# Side-chain substitutions at the interface of a terminase minibinder

Target (terminase): MAGFLEYPEFDWERPLVVQKKYVKSRDDLRIKLIRILQERKKYEEPFKDLVEQYISLWETSQLLRQDIKLNGIRIDGKKNDSVSLQVNVNKQMMVMLEKLGIEAKELKSEDGEDI

Starting binder (94 residues): SEFERRVGKFVSEEEFRRFLEEQKKAKPNEVVSLVLRSPSGKEIELYLLKVQNSEQPKRIALEVSRSIIRKKAKDDPELQEAAIAVAEEFARQQ

Computed backbone of the complex, before any changes:
Amino acid sequence: MAGFLEYPEFDWERPLVVQKKYVKSRDDLRIKLIRILQERKKYEEPFKDLVEQYISLWETSQLLRQDIKLNGIRIDGKKNDSVSLQVNVNKQMMVMLEKLGIEAKELKSEDGEDI
Amino acid sequence: SEFERRVGKFVSEEEFRRFLEEQKKAKPNEVVSLVLRSPSGKEIELYLLKVQNSEQPKRIALEVSRSIIRKKAKDDPELQEAAIAVAEEFARQQ
């Protein structure tokens, strides 16, 4: 798999949400975000909602990876839109971390995901 | 309707109605599932993710679902078509 070394390799030919590895990665990320906010006495609205928004963006990013793996970086001679959308989603995830007050380095290595 | 004719051979009306109600209740990141069964005994299990209600996530989720269904049901064009129609309706209801 090209790209981020910390992302686990999923079975790209099956729905991600039925895979144990995917669910674990998602849940570990959610738990880590929640723990950081709880330590700061901030795990309440609006930050609860922002955590779920971040998880939704993370899942969209994984769907984009899956689309690229299934269909390639080019479709019918044209660039696969998912390539540029992945850049967009990654930017939105960074914005969401800023809103949460969490730096990307606080999430690295142990959850198997980087921005 | 045309949709009902395409899908009705593979899932009961009650099962499909329940599926759509679950889709309406589902929050982002929740999964809604449905099993379609062909008269020949072949099945496909659909696991559809409720995504953020915006144009891009909805389109990508649908495109991925189509790709998976085409690979999984390549031997059964009618089942494949019905499964894709269900995924499209799931996305439309979002």
């Amino acid at each position: 798999m090209a790209g981020f070394l910390e992302y686990p390799e999923f079975d790209w030919e099956r729905p991600l949400v039925v895979q144990k590895k995917y669910v674990k990665s998602r849940d570990d990320l959610r738990i880590k975000l929640i723990r950081i906010l709880q330590e700061r006495k901030k795990y309440e609205e609006p930050f609860k909602d922002l955590v779920e928004q971040y998880i939704s963006l993370w899942e969209t990013s994984q769907l984009l990876r899956q689309d690229i793996k299934l269909n390639g970086i080019r479709i019918d001679g044209k660039k696969n839109d998912s390539v540029s959308l992945q850049v967009n989603v990654n930017k939105q995830m960074m914005v969401m971390l800023e809103k949460l007050g969490i730096e990307a380095k606080e999430l690295k290595s142990e959850d198997g995901e980087d921005i | 309707s045309e949709f009902e004719r395409r899908v009705g051979k593979f899932v009961s009306e009650e099962e499909f109605r329940r599926f759509l109600e679950e889709q309406k209740k589902a929050k982002p990141n929740e999964v809604v599932s449905l099993v379609l069964r062909s008269p020949s005994g072949k099945e496909i299990e659909l696991y559809l993710l409720k995504v953020q209600n915006s144009e891009q996530p909805k389109r990508i989720a649908l495109e991925v679902s189509r790709s998976i269904i085409r690979k999984k049901a390549k031997d059964d064009p009618e089942l494949q078509e019905a499964a894709i129609a269900v995924a499209e309706e799931f996305a439309r209801q979002q």

The site on the target is mostly helical. A helical stretch from Ser56 to Asn71 presents the nonpolar Leu63, Leu64 and Leu70 among polar residues such as Thr60, Gln66 and Asp67. It is flanked by the target segment from Glu13 to Val18 and by a loop and helix leading to Leu85. The binder meets this surface with its third helix and first two strands.

All structures and binding outcomes described here are computed predictions rather than measurements. Each step makes one substitution in the binder and is compared with the incumbent, the best design up to that point.

## Contacts with target Leu70 and Pro15

In step 1, S67Y is predicted to be detrimental to binding relative to the starting design. Binder Ser67, on helix 3, rests against target Leu70 and hydrogen-bonds to target Asn71. With tyrosine, the binder cannot be placed on the target with confidence, so its new contacts are unknown. The aromatic ring may be too large for this close approach. Ser67 stays.

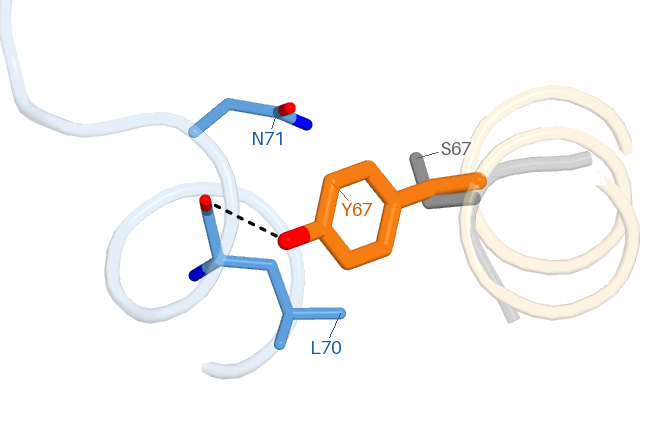
S67Y is shown beside target Leu70 and Asn71, with the old side chain in gray, the new one in orange and target residues in blue. The close-ups each come from a single predicted structure, whose polar contacts are dashed; the discussion ignores those that don't recur across predictions.

Step 2, I68S, reads as a loss for predicted binding. Binder Ile68, the next residue along the helix, lies against the ring of target Pro15, whereas the serine variant has no reliable bound arrangement. A small hydroxyl-bearing side chain probably cannot replace the nonpolar surface that isoleucine offers the proline. The starting design remains the incumbent.

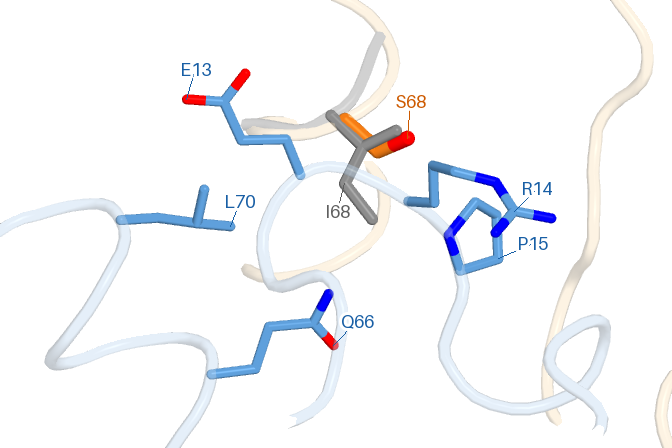
The I68S variant is laid onto the earlier design's pose, near target Glu13, Arg14, Pro15, Gln66 and Leu70.

In step 3, Y47V is expected to make the binder looser than the incumbent. From strand 2, binder Tyr47 contacts target Pro15 and Val18, and with valine the modelled complex becomes uncertain. Valine generally suits a strand, so the likelier problem is the loss of the reach and broad face of the ring. Tyr47 is retained.

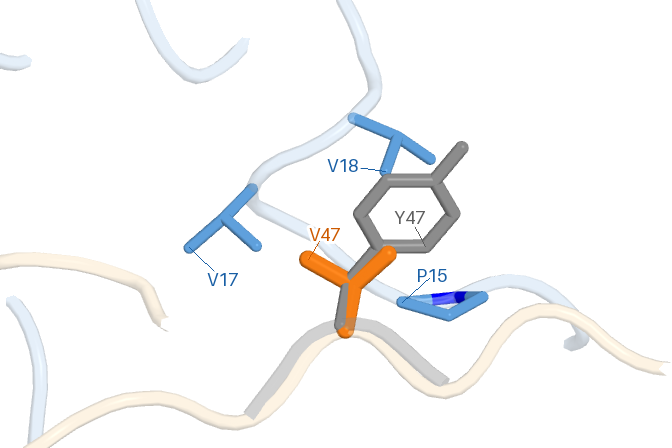
Y47V is shown with target Pro15, Val17 and Val18.

## Along binder helix 3

Step 4, P57I, is a large gain for predicted binding. Binder Pro57 only grazes target Thr60, but isoleucine packs against it, and binder Ile60 adds a contact with target Asp67. Isoleucine supplies more nonpolar surface and a backbone amide hydrogen that proline lacks, so the benefit may come from direct packing, from a better-seated helix, or from both. This variant becomes the incumbent.

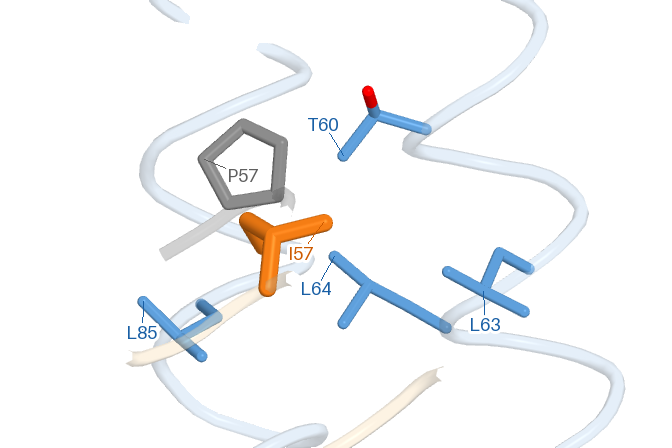
P57I is shown with target Thr60, Leu63, Leu64 and Leu85.

Step 5, I68Q, can be regarded as a severe downgrade to modelled binding. In the incumbent, binder Ile68 lies against target Arg14 and Pro15, while the glutamine variant yields no trustworthy placement. Glutamine is long enough to span the gap, which suggests that its polar amide is a poor match for this patch. The substitution is discarded.

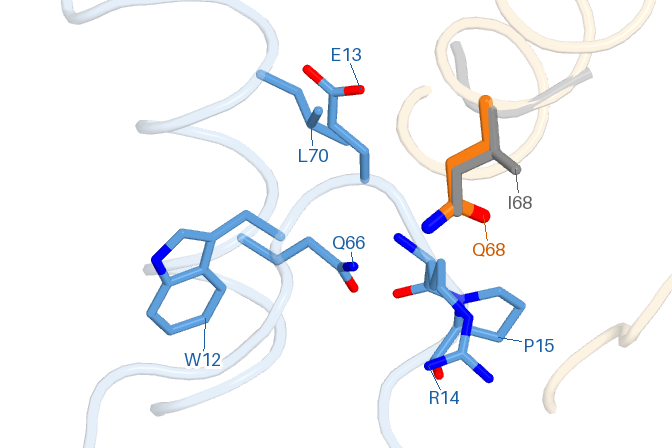
I68Q is shown with target Trp12, Glu13, Arg14, Pro15, Gln66 and Leu70.

Introducing I60L in step 6 is predicted to lower binding sharply. Binder Ile60 sits at the centre of the interface, against target Leu63, Leu64 and Asp67. With leucine, the position of the binder is no longer well defined. The two residues are isomers of similar hydrophobicity, so shape is the probable cause: isoleucine branches next to the backbone and leucine one carbon further out. Ile60 stays.

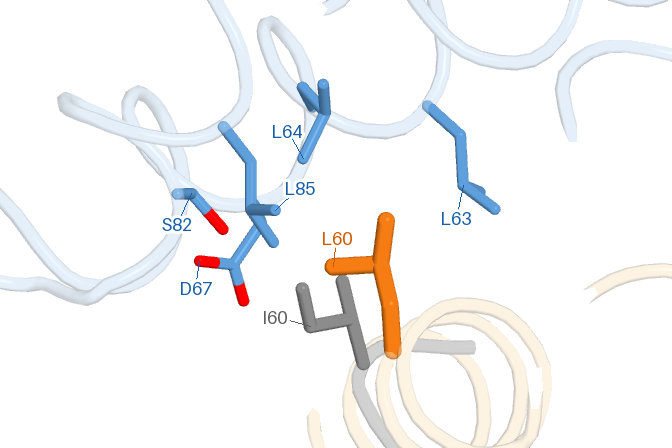
I60L is shown with target Leu63, Leu64, Asp67, Ser82 and Leu85.

In step 7, I68G is computed to be strongly detrimental to binding relative to the incumbent. Glycine removes the side chain that meets target Arg14 and Pro15, and no dependable complex emerges. It may also destabilize the helix. Taken with the serine and glutamine results, this points to a need for nonpolar bulk at binder position 68, where isoleucine is kept.

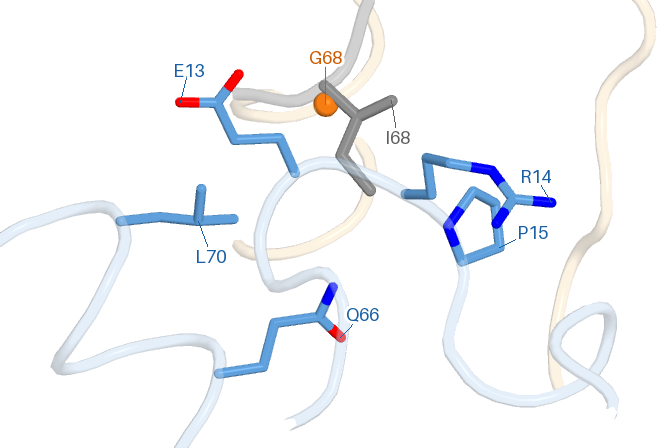
I68G is shown with target Glu13, Arg14, Pro15, Gln66 and Leu70.

Step 8, S67A, appears to be of little consequence for predicted binding. Alanine keeps the contact with target Leu70 but cannot hydrogen-bond to target Asn71. Elsewhere, binder Ile68 picks up target Glu13, and binder Ile57 loses target Thr60. The hydrogen bond thus seems dispensable, consistent with size being the difficulty for tyrosine. The incumbent, with Ser67, is unchanged.

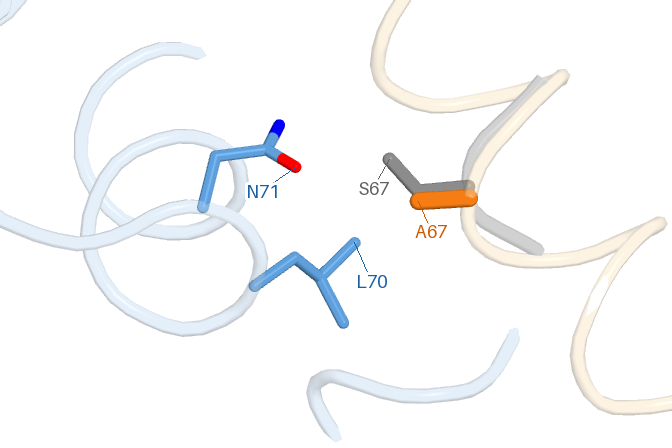
S67A is shown with target Leu70 and Asn71.

## Around target Ser56 and Leu85

In step 9, Q52S is expected to make the binder neither tighter nor looser. Binder residue 52 lies in a loop and has no persistent contact with the target as either glutamine or serine. Exchanging one polar side chain for another there presumably leaves the interface undisturbed. Gln52 is retained.

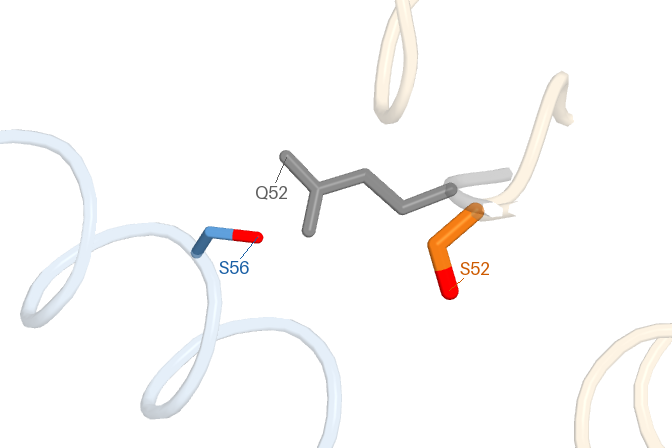
Q52S is shown with target Ser56.

Step 10, Q56M, is a gain for computed binding. On helix 3, binder Gln56 contacts target Leu85, and methionine keeps that contact while also reaching target Asp81. Binder Leu49 gains target Leu63, although binder Ile57 no longer packs against target Thr60. A flexible nonpolar side chain plausibly covers the target leucine better than an amide does. The new incumbent carries P57I and Q56M.

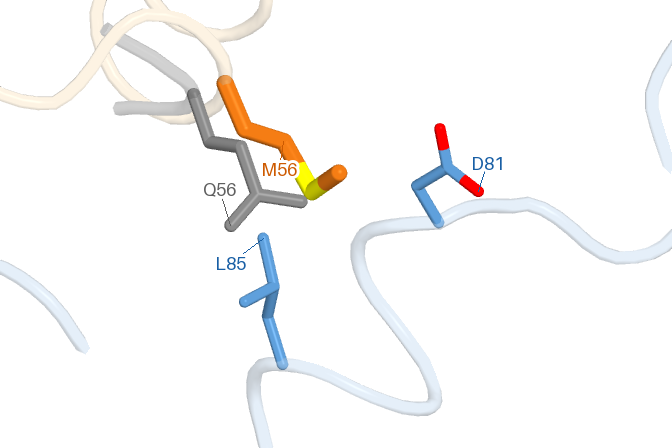
Q56M is shown with target Asp81 and Leu85.

Step 11, N29G, amounts to a major downgrade to predicted binding. In the incumbent, binder Asn29 on strand 1 hydrogen-bonds to target Ser56 and rests against target Glu59. Glycine loses the hydrogen bond and scarcely reaches Glu59, and the contact between binder Leu49 and target Leu63 also disappears. The asparagine may anchor this edge of the sheet, and glycine may additionally make the strand too flexible. Asn29 stays.

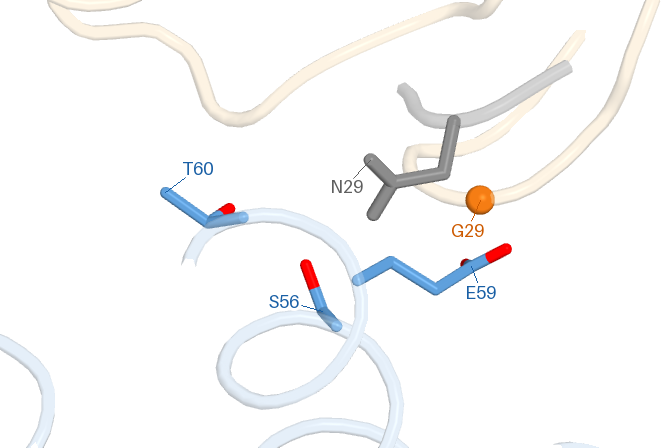
N29G is shown with target Ser56, Glu59 and Thr60.

## Around target Asp67, Leu63 and Val17

Introducing E63R in step 12 is predicted to raise binding. Binder Glu63, on helix 3, makes only marginal contact with target Asp67 and Asn71. Arginine forms a salt bridge with Asp67, lies along target Asn71 and Ile75, and hydrogen-bonds to target Asn80. The charge reversal probably turns repulsion from the aspartate into attraction, while the longer side chain reaches the target loop. E63R joins P57I and Q56M in the incumbent.

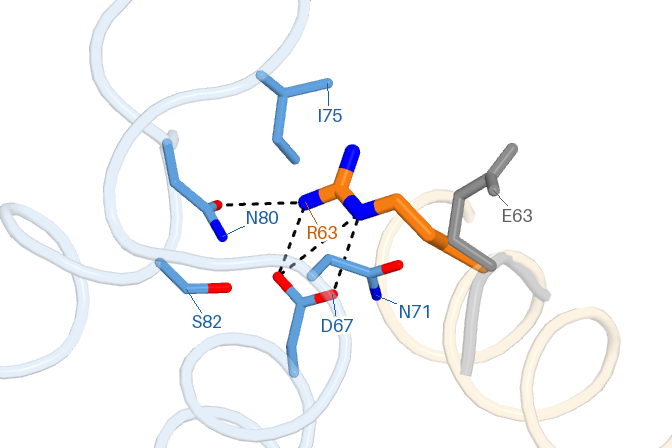
E63R is shown with target Asp67, Asn71, Ile75, Asn80 and Ser82.

In step 13, I60F is predicted to be highly detrimental to binding relative to the incumbent. Binder Ile60 at this stage contacts target Leu63, Leu64, Asp67 and Ser82. Phenylalanine keeps Leu64 and Ser82 but exchanges Leu63 and Asp67 for target Asp81 and Leu85, and binder Met56 loses its own contact with Asp81. The ring seems to fit poorly against the central target helix and to intrude on the space of the methionine. As with leucine, hydrophobicity alone appears insufficient, and Ile60 is kept.

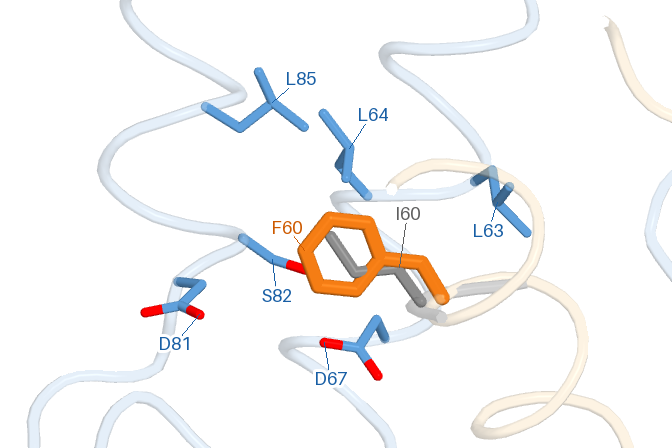
I60F is shown with target Leu63, Leu64, Asp67, Asp81, Ser82 and Leu85.

Step 14, V31P, reads as neutral for modelled binding. Binder residue 31, on strand 1, touches target Val17 as either valine or proline, although binder Ile60 loses target Leu63 in the variant. Proline often disrupts strands, but here its compact nonpolar ring apparently does much the same job as valine. The incumbent retains Val31.

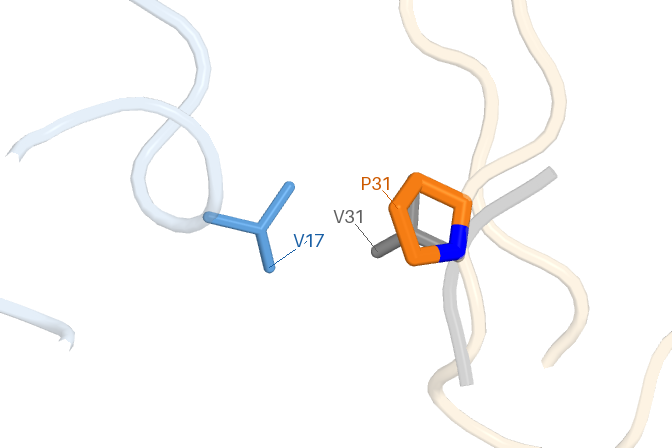
V31P is shown with target Val17.

In step 15, R63N is expected to give a looser binder than the incumbent. Asparagine only brushes target Asp67 and Asn71, giving up the salt bridge, the packing against target Ile75 and the hydrogen bond to target Asn80. Binder Ile60 also loses target Leu63. A short, neutral amide seems to lack both the reach and the charge that this position uses. Arg63 stays.

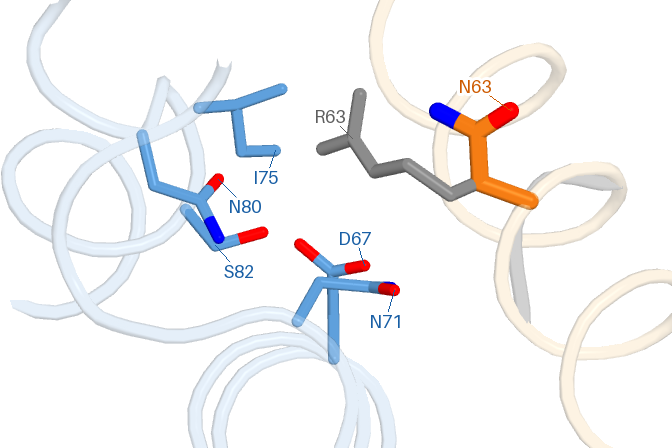
R63N is shown with target Asp67, Asn71, Ile75, Asn80 and Ser82.

Step 16, R63L, is a large loss for predicted binding. Of the interactions made by binder Arg63, leucine retains only a glancing contact with target Asp67. Binder Ile60 again loses target Leu63, but that also occurs with the neutral V31P and is unlikely to explain the result alone. Leucine may fare worse than asparagine because it brings a purely nonpolar group to a largely polar patch. The substitution is not carried forward.

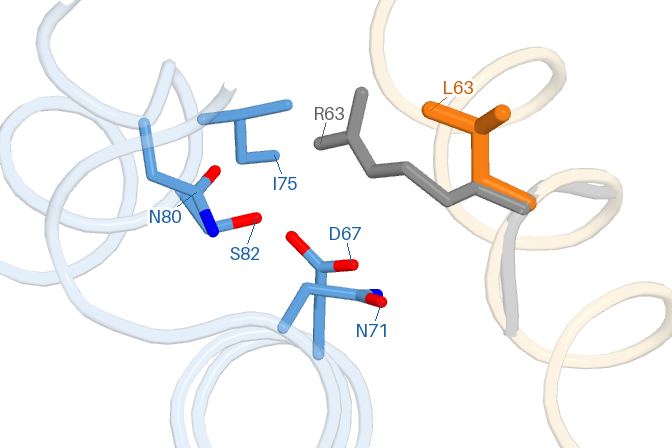
R63L is shown with target Asp67, Asn71, Ile75, Asn80 and Ser82.

## The interface as a whole

The best design of the series carries Q56M, P57I and E63R. It is predicted to bind far better than the starting design, and its interface is modelled with confidence.

Final binder: SEFERRVGKFVSEEEFRRFLEEQKKAKPNEVVSLVLRSPSGKEIELYLLKVQNSEMIKRIALRVSRSIIRKKAKDDPELQEAAIAVAEEFARQQ

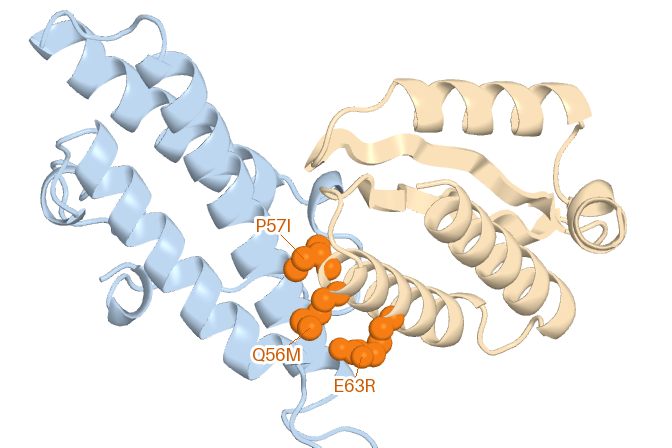
The whole final complex is shown with the target in pale blue, the binder in pale orange and the side chains that differ from the start as orange spheres.

The predictions favor a binder whose helix 3 presents well-fitted nonpolar side chains: Ile60 against target Leu63 and Leu64, Met56 against target Asp81 and Leu85, and Ile68 against target Arg14 and Pro15. Isoleucine is also strongly preferred to proline at binder position 57, perhaps for the sake of the helix, since its contact with target Thr60 does not persist. Long, positively charged side chains complement the acidic residues of the site. Binder Arg63 pairs with target Asp67, and binder Lys71, which is not varied here, pairs with target Glu13.

On the binder strands, the predictions favor the aromatic Tyr47 over target Pro15 and Val18, and the hydrogen-bonding Asn29 beside target Ser56. They tolerate proline at binder position 31, serine at 52 and alanine at 67. They argue against a bulky ring at 67, leucine or phenylalanine at 60, polar residues or glycine at 68, shortened side chains at 29 and 47, and acidic or shorter uncharged residues at 63.